Side-chain recognition between a minibinder and a DUF1259 protein

The binder covers a surface with three parts: an exposed β-strand, a neighbouring helix that offers both nonpolar and polar side chains, and a loop tipped with hydrophobic residues. This surface belongs to a DUF1259 domain-containing protein from Sporomusaceae, of which the sequence below may be a single domain. All structures and binding effects described here are predicted, not measured.

Target sequence: MAKPDTLCKELANILGGKASNNNGICEVQVQRTDIDVTIMGISSPAAAAHMFIFQRYTNNQRALNLGDMVLVQDEVPQVIRELANRDITIGAVHNHWIFDEPHLIYIHVQAIMKPRTFAQRIAEVLAIINESRTPEDDIDDDDMGDDDDY

Starting binder, 78 residues: MDFKKIKPDGSSKEVETPEGGVITVTKDGDIYSYSYKDDFLSVELRFNPDDPSMEAEFADILIAVRDYSVKLREKLSQ

Folding the sequences together gives this model.
């Protein structure tokens, strides 16, 4: 029999994030470490975290699942389609900040379904985004001392 | 140009979509605000129009939002 804290940690493992349980509400924070966010020229890793909330997840096996996903601008159209394909409802799309680099867009999602199902479907969407970002999107400094490059 | 010419004529402009949503474009100083609202979701995107990378990508976002809303309305009407 899985206890609430055990399920919350399992959901965090599925999502690749960190779990906290607060008054029977499971919260999972998923840090995006693949982007370097500045707001008004100041580094802000705090702005680059997804947040997911699971409520009533030990009652009748279905839960109210909520999310606030942080995306860079060019990821948004595909994420909207992939969420819709997985029966996840989108309630709002907006930016929180201006003068941010890269430009960040937040999508609010909701679904009543089993929490493992929700976490798994979100993880699939995040994996699709991750596959679209190659190491070449990061600055990969060419080795100036590399003599095998003819 | 129909929707390409939705500009604030002063501080704002509203355009109704055939599906019953409302597009609002607002200008406040150097910041444009594009919003779309219908019975199911709201979208609000704010950008500096002098940044062409922001403007070019917002169209793709609005198309995806509209496609999502149309499909949702069709699903709920069954």
């Amino acid at each position: 029999m899985a206890k609430p804290d055990t399920l919350c940690k399992e959901l965090a493992n599925i999502l690749g994030g960190k779990a906290s349980n607060n008054n029977g509400i499971c919260e999972v924070q998923v840090q995006r470490t693949d982007i370097d966010v500045t707001i008004m020229g100041i580094s802000s890793p705090a702005a680059a975290a997804h947040m997911f909330i699971f409520q009533r997840y030990t009652n009748n096996q279905r839960a109210l699942n909520l999310g606030d996903m942080v995306l860079v601008q060019d990821e948004v159209p595909q994420v909207i389609r992939e969420l819709a394909n997985r029966d996840i409802t989108i309630g709002a799309v907006h930016n929180h900040w201006i003068f941010d680099e890269p430009h960040l867009i937040y999508i609010h999602v909701q679904a009543i379904m089993k929490p493992r199902t929700f976490a798994q479907r979100i993880a699939e969407v995040l994996a699709i985004i991750n596959e679209s970002r190659t190491p070449e999107d990061d600055i990969d400094d060419d080795d100036m001392g590399d003599d095998d490059d003819y | 140009m129909d929707f390409k010419k939705i500009k604030p004529d002063g501080s704002s402009k509203e355009v109704e979509t055939p599906e019953g949503g409302v597009i609002t474009v607002t200008k406040d100083g150097d910041i444009y605000s594009y919003s779309y609202k219908d019975d199911f979701l709201s979208v609000e995107l704010r950008f500096n129009p002098d940044d062409p990378s922001m403007e070019a990508e917002f169209a793709d976002i609005l198309i995806a939002v509209r496609d999502y809303s149309v499909k949702l309305r069709e699903k709920l009407s069954q």

At the start, the binder's fourth strand pairs with the target's backbone at Gly91 and Val93, while the binder's helix runs along the target from Gln73 to Asp87. Each mutant is made from, and compared with, the best sequence so far, called the working design. All mutations are in the binder.

1. L45R replaces a fourth-strand leucine that rests against the target's His94 and Ile105. The mutation is expected to reduce affinity, and leucine stays. The mutant cannot be placed reliably on the target, so its contacts are unknown, but a long, charged side chain probably suits this partly nonpolar site poorly.

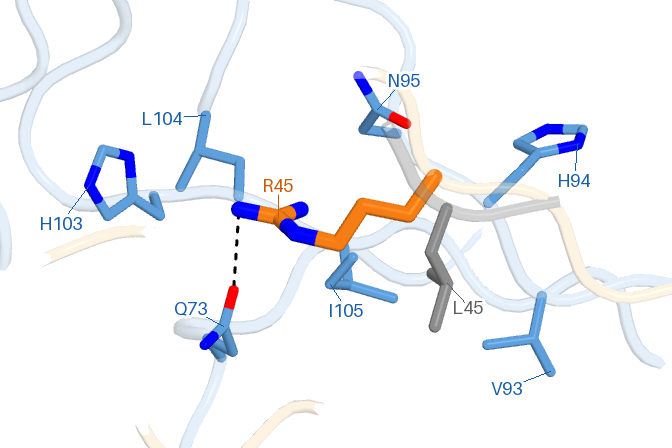
L45R near target His94 and Ile105, with the old side chain in gray, the new one in orange and target residues in blue. Here and below, any dashes link polar atoms that lie close in one sampled model; the discussion ignores those that don't recur across predictions.

2. L45F, F58V and Y68W change the same leucine and two helix residues. Phe58 touches target Gln73, while Tyr68 lies against target Ile80, Ala84 and Ile90 and hydrogen-bonds to the Ile90 backbone. The mutant comes out behind in the prediction, with no dependable binding geometry. Larger rings may crowd the interface, and the tyrosine hydroxyl is gone, but no single mutation can be blamed.

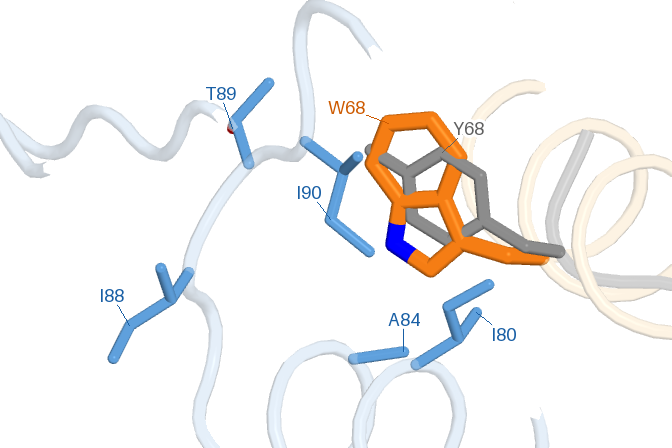
Y68W with target Ile80, Ala84 and Ile90.

3. N48L alters a loop asparagine that has no lasting contact with the target. It is expected to enhance affinity greatly, and the mutant becomes the working design. Leu48 settles against target Phe99, probably burying hydrophobic surface that a polar amide covers poorly. Elsewhere, binder Leu41 gains contact with target Ile90, Ala64 with target Arg81, and Lys71 with target Asn85, while some contacts with target Gln73 and Ile80 lapse.

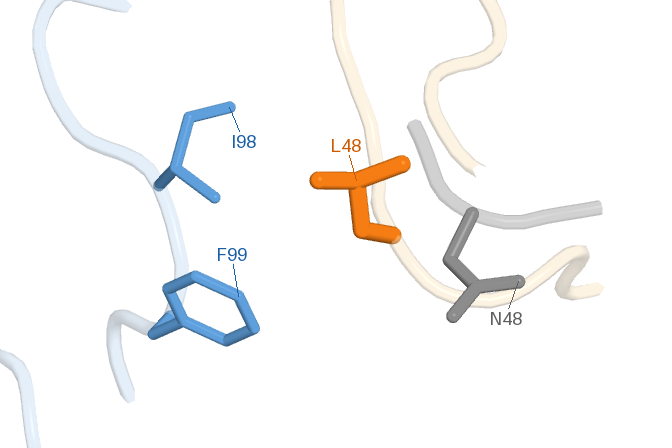
N48L beside target Ile98 and Phe99.

4. L45V shortens the strand leucine that touches target His94 and Ile105. This mutant comes out far behind in the prediction. Valine still reaches Ile105 but not His94, and the binder's helix loses its new contacts with target Arg81 and Asn85. Although valine generally suits strands, leucine's reach and shape seem to matter more here.

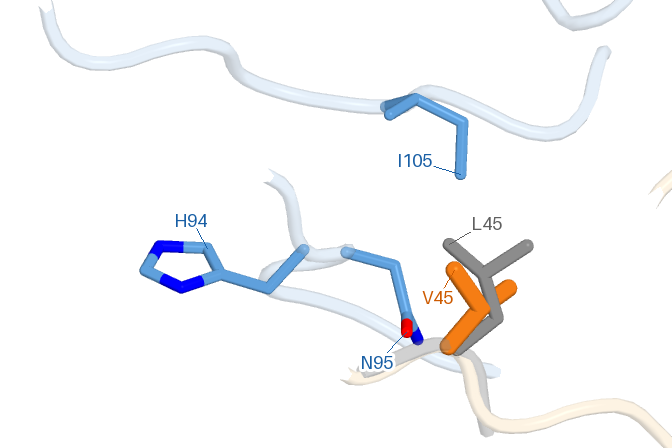
L45V with target His94, Asn95 and Ile105.

5. L48F puts an aromatic ring in place of the leucine lying on target Phe99. Affinity is expected to fall, so Leu48 stays. Phenylalanine also touches Phe99, and binder Glu57 regains a hydrogen bond to target Gln73, but Ala64 parts from target Arg81. The larger, flatter side chain may seat the binder less favorably.

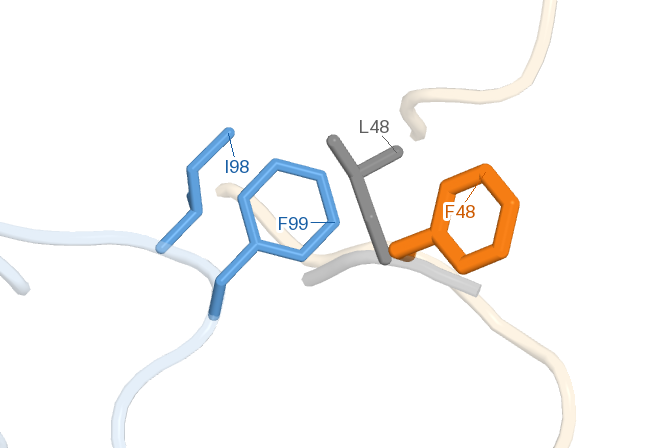
L48F beside target Ile98 and Phe99.

6. S42L changes a strand serine whose backbone hydrogen-bonds to target Gly91 and Val93. The prediction puts the mutant behind the working design. The Gly91 bond disappears, as does the backbone bond that binder Glu44 makes to target Asn95 in the working design. A bulky side chain here probably disturbs the close approach that strand pairing needs.

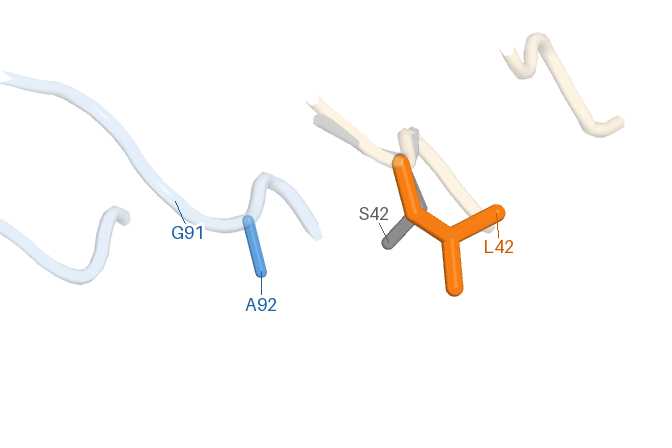
S42L with target Gly91 and Ala92.

7. E57Y replaces a helix glutamate that touches target Gln73 and Ile105 and hydrogen-bonds to the backbone of target Asp74, close to that residue's negative charge. The mutation is expected to reduce affinity. Tyrosine contacts Gln73 and bonds to its backbone but misses Ile105, and strand pairing at target Asn95 is lost. A poorly fitting ring may outweigh any relief of charge repulsion.

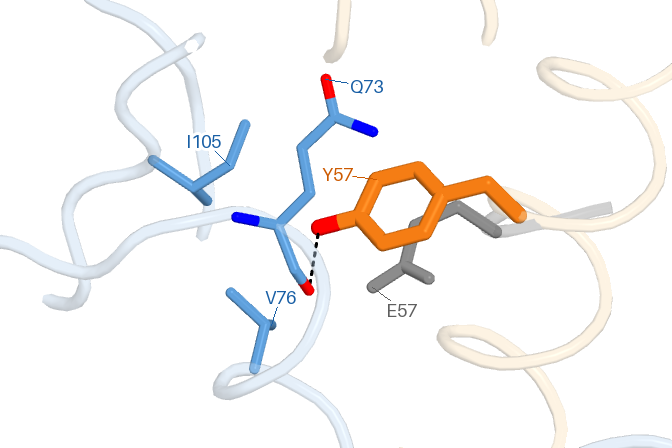
E57Y near target Gln73, Val76 and Ile105, with the old binder laid onto the new pose.

8. F40L, S42V and V43I alter the start of the pairing strand and the loop before it. Phe40 grazes target Ile90 and Gly91, Ser42 pairs with target Gly91 and Val93, and Val43 leans on that same Val93. A large reduction in affinity is expected. Leu40 makes no persistent contact, Val42 loses the backbone bonds, and pairing at target Asn95 also fails, although Ile43 still meets Val93. Loosened pairing is the likely cause, but the mutations' effects cannot be separated.

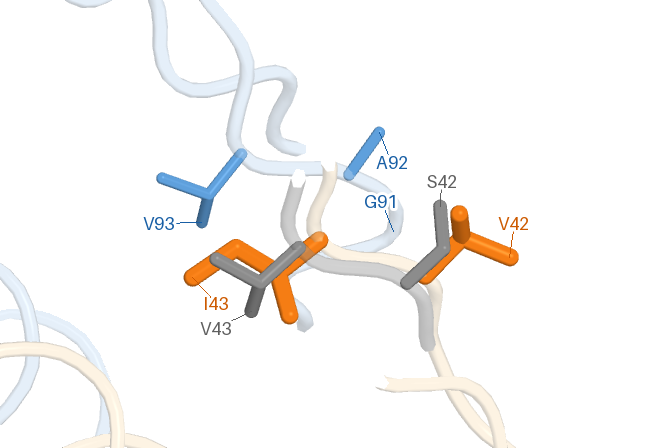
S42V and V43I with target Gly91, Ala92 and Val93.

9. E44Y replaces a strand glutamate that pairs through its backbone with target Val93 and Asn95. The mutant comes out behind in the prediction. Tyrosine preserves these bonds and adds no contact, while binder Ala64 loses touch with target Arg81. The local contacts do not explain the result.

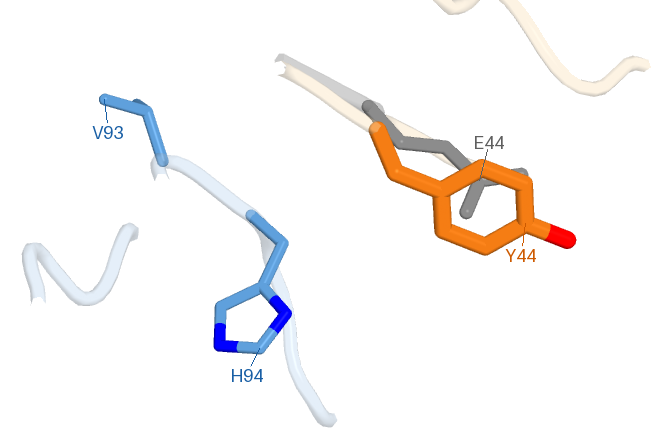
E44Y with target Val93 and His94.

10. E57L changes the glutamate that touches target Gln73 and Ile105 and sits near target Asp74. It is expected to enhance affinity and joins N48L in the working design. Leucine keeps both contacts and adds target Pro77. Binder Ile61 also reaches target Ile80, although Leu45 leaves target His94 and Ile105. Since tyrosine removes the charge too, the gain probably depends on leucine's nonpolar fit and not on charge relief alone.

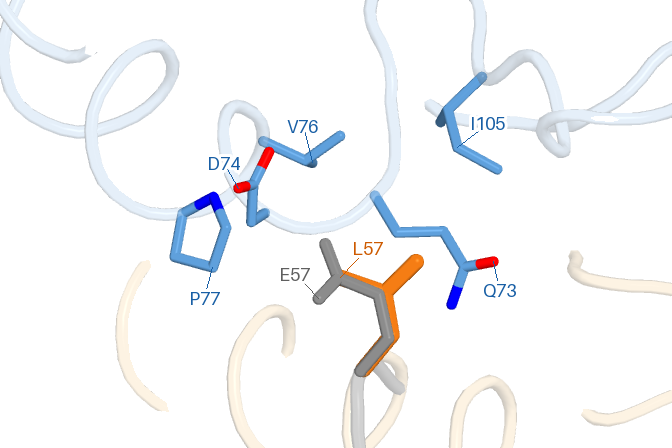
E57L among target Gln73, Asp74, Pro77 and Ile105.

11. S42T, I63E and L72R change the serine paired with target Gly91 and Val93, a helix isoleucine that brushes target Arg81, and a helix leucine with no regular partner. Predicted affinity is about the same, and the mutant is not kept. Thr42 preserves the pairing, Glu63 only skims Arg81, and Arg72 hydrogen-bonds to target Thr89. An added polar bond may bring little in competition with water, or the mutations may offset one another.

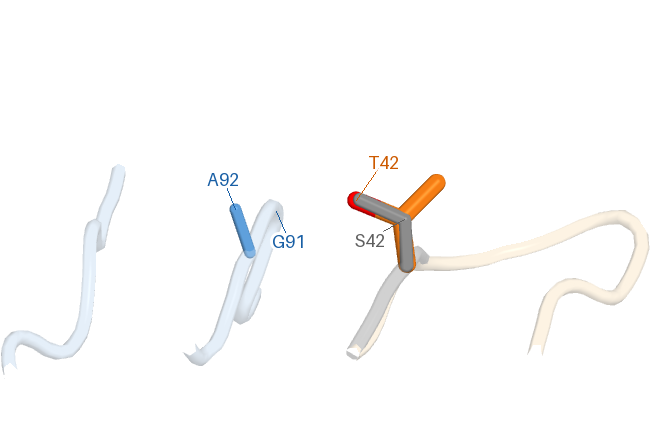
S42T with target Gly91 and Ala92.

12. Y34K replaces a third-strand tyrosine that makes no sustained contact with the target. The mutant comes out roughly level in the prediction, and tyrosine stays. Lysine finds no partner either, as fits a position away from the interface.

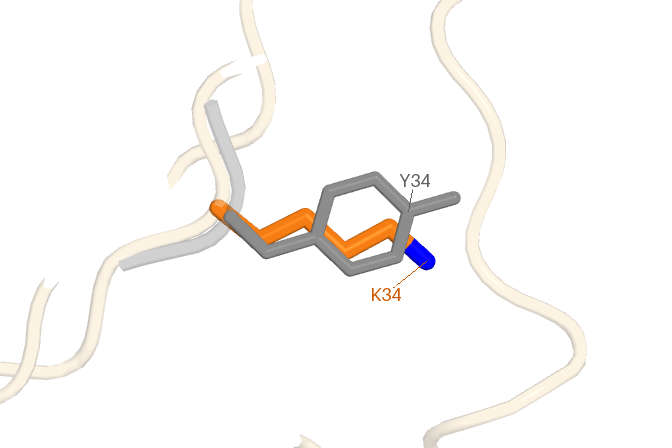
Y34K, with no target residue close enough to draw.

13. S77A removes a hydroxyl near the end of the binder's helix, where serine has no stable target contact. Expected affinity is essentially unchanged, and the working design stands. Alanine likewise lies clear of the target, which probably explains the indifference.

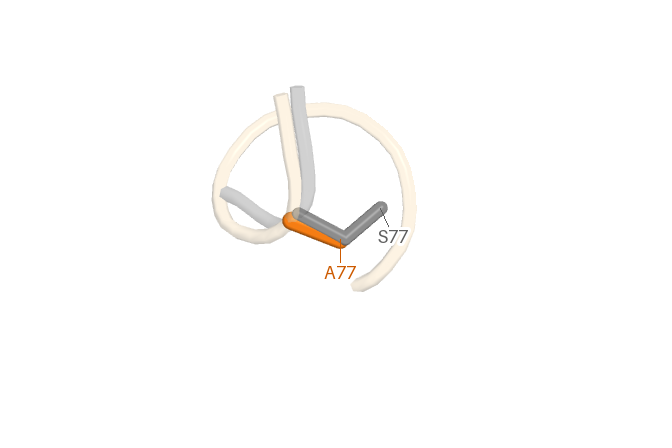
S77A, with no target residue within drawing distance.

14. I63R puts a positive charge on the helix where isoleucine lightly touches target Arg81. The prediction shows little difference, and the mutation is set aside. Arg63 also makes only glancing contact, so the like charges can presumably avoid each other in solvent.

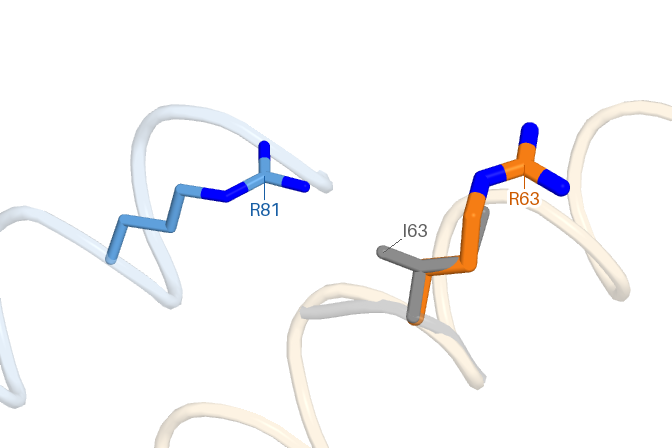
I63R near target Arg81.

15. L41Q makes a polar residue of the loop leucine that covers target Ile90 and Gly91. It is expected to reduce affinity. Glutamine hydrogen-bonds to the Ile90 backbone but gives up the packing. Binder Tyr68 also loses its packing against Ile90, and Ala64 against target Pro77, despite gains elsewhere. The new bond apparently does not repay the lost nonpolar cover.

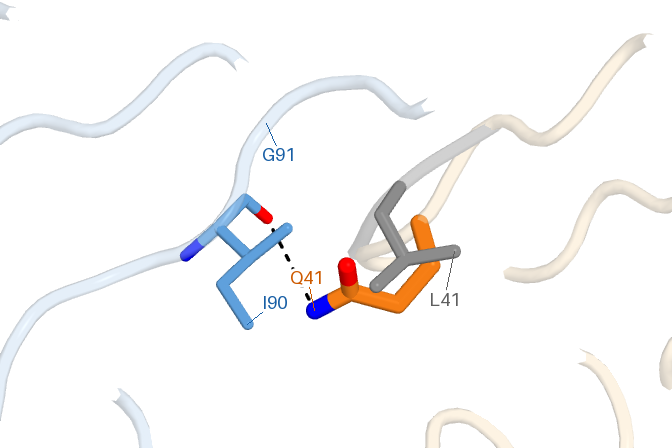
L41Q with target Ile90 and Gly91.

16. T24V, S42T and I63E change a second-strand threonine without steady target contact, the serine paired with target Gly91 and Val93, and the isoleucine at the edge of target Arg81. The mutant comes out ahead in the prediction, and all three mutations are kept. Val24 stays off the interface, Thr42 maintains the pairing, Glu63 remains marginal, and binder Ile61 gains contact with target Val93. Comparison with mutant 11 suggests a role for Val24, perhaps through the binder's own fold, but that mutant also carries L72R, so the credit is uncertain.

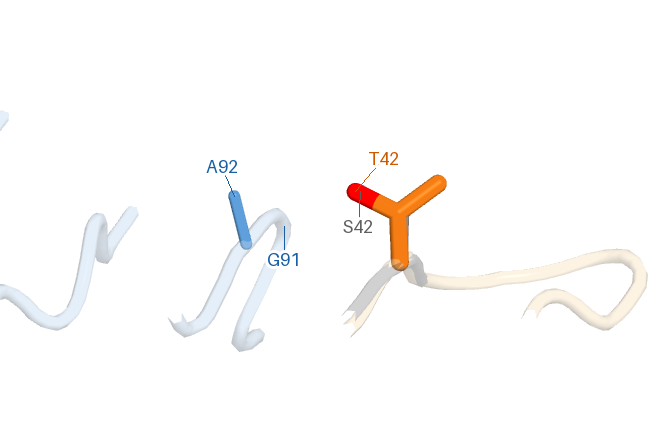
S42T beside target Gly91 and Ala92.

The best design overall is mutant 16, which carries T24V, S42T, N48L, E57L and I63E. It comes out far ahead of the starting binder in the prediction, and its interface is modelled with confidence.

Final binder: MDFKKIKPDGSSKEVETPEGGVIVVTKDGDIYSYSYKDDFLTVELRFLPDDPSMEALFADILEAVRDYSVKLREKLSQ

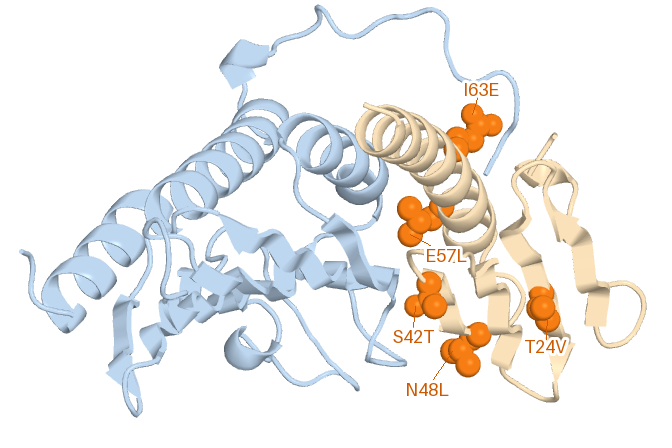
The whole final complex, with the target in pale blue, the binder in pale orange and side chains that differ from the start as orange spheres.

The predictions favor a binder whose residues 42 to 46 run along the target's strand, hydrogen-bonding to its Gly91, Val93 and Asn95. Position 42 suits a small serine or threonine, and position 44 fares better with glutamate than tyrosine. Around this strand, leucine is favored at 41 against target Ile90, at 57 against target Gln73, Pro77 and Ile105, and especially at 48 against target Ile98 and Phe99. Leucine is also the best residue tried at 45, although its direct contacts do not persist in the final model.

The binder's helix completes the modelled interface. Its Ile61, Ala64 and Tyr68 cover the target's nonpolar Val76, Pro77, Ile80, Ala84 and Ile90, while its Asp67, Lys71 and Lys75 make polar links to target Arg81, Asn85 and Asp87, respectively. The changes tried alone at binder positions 34, 63 and 77 matter little. The predictions disfavor bulk at 42, aromatic rings at 48 and 57, a shorter or charged side chain at 45, and trading nonpolar contact for a hydrogen bond at 41.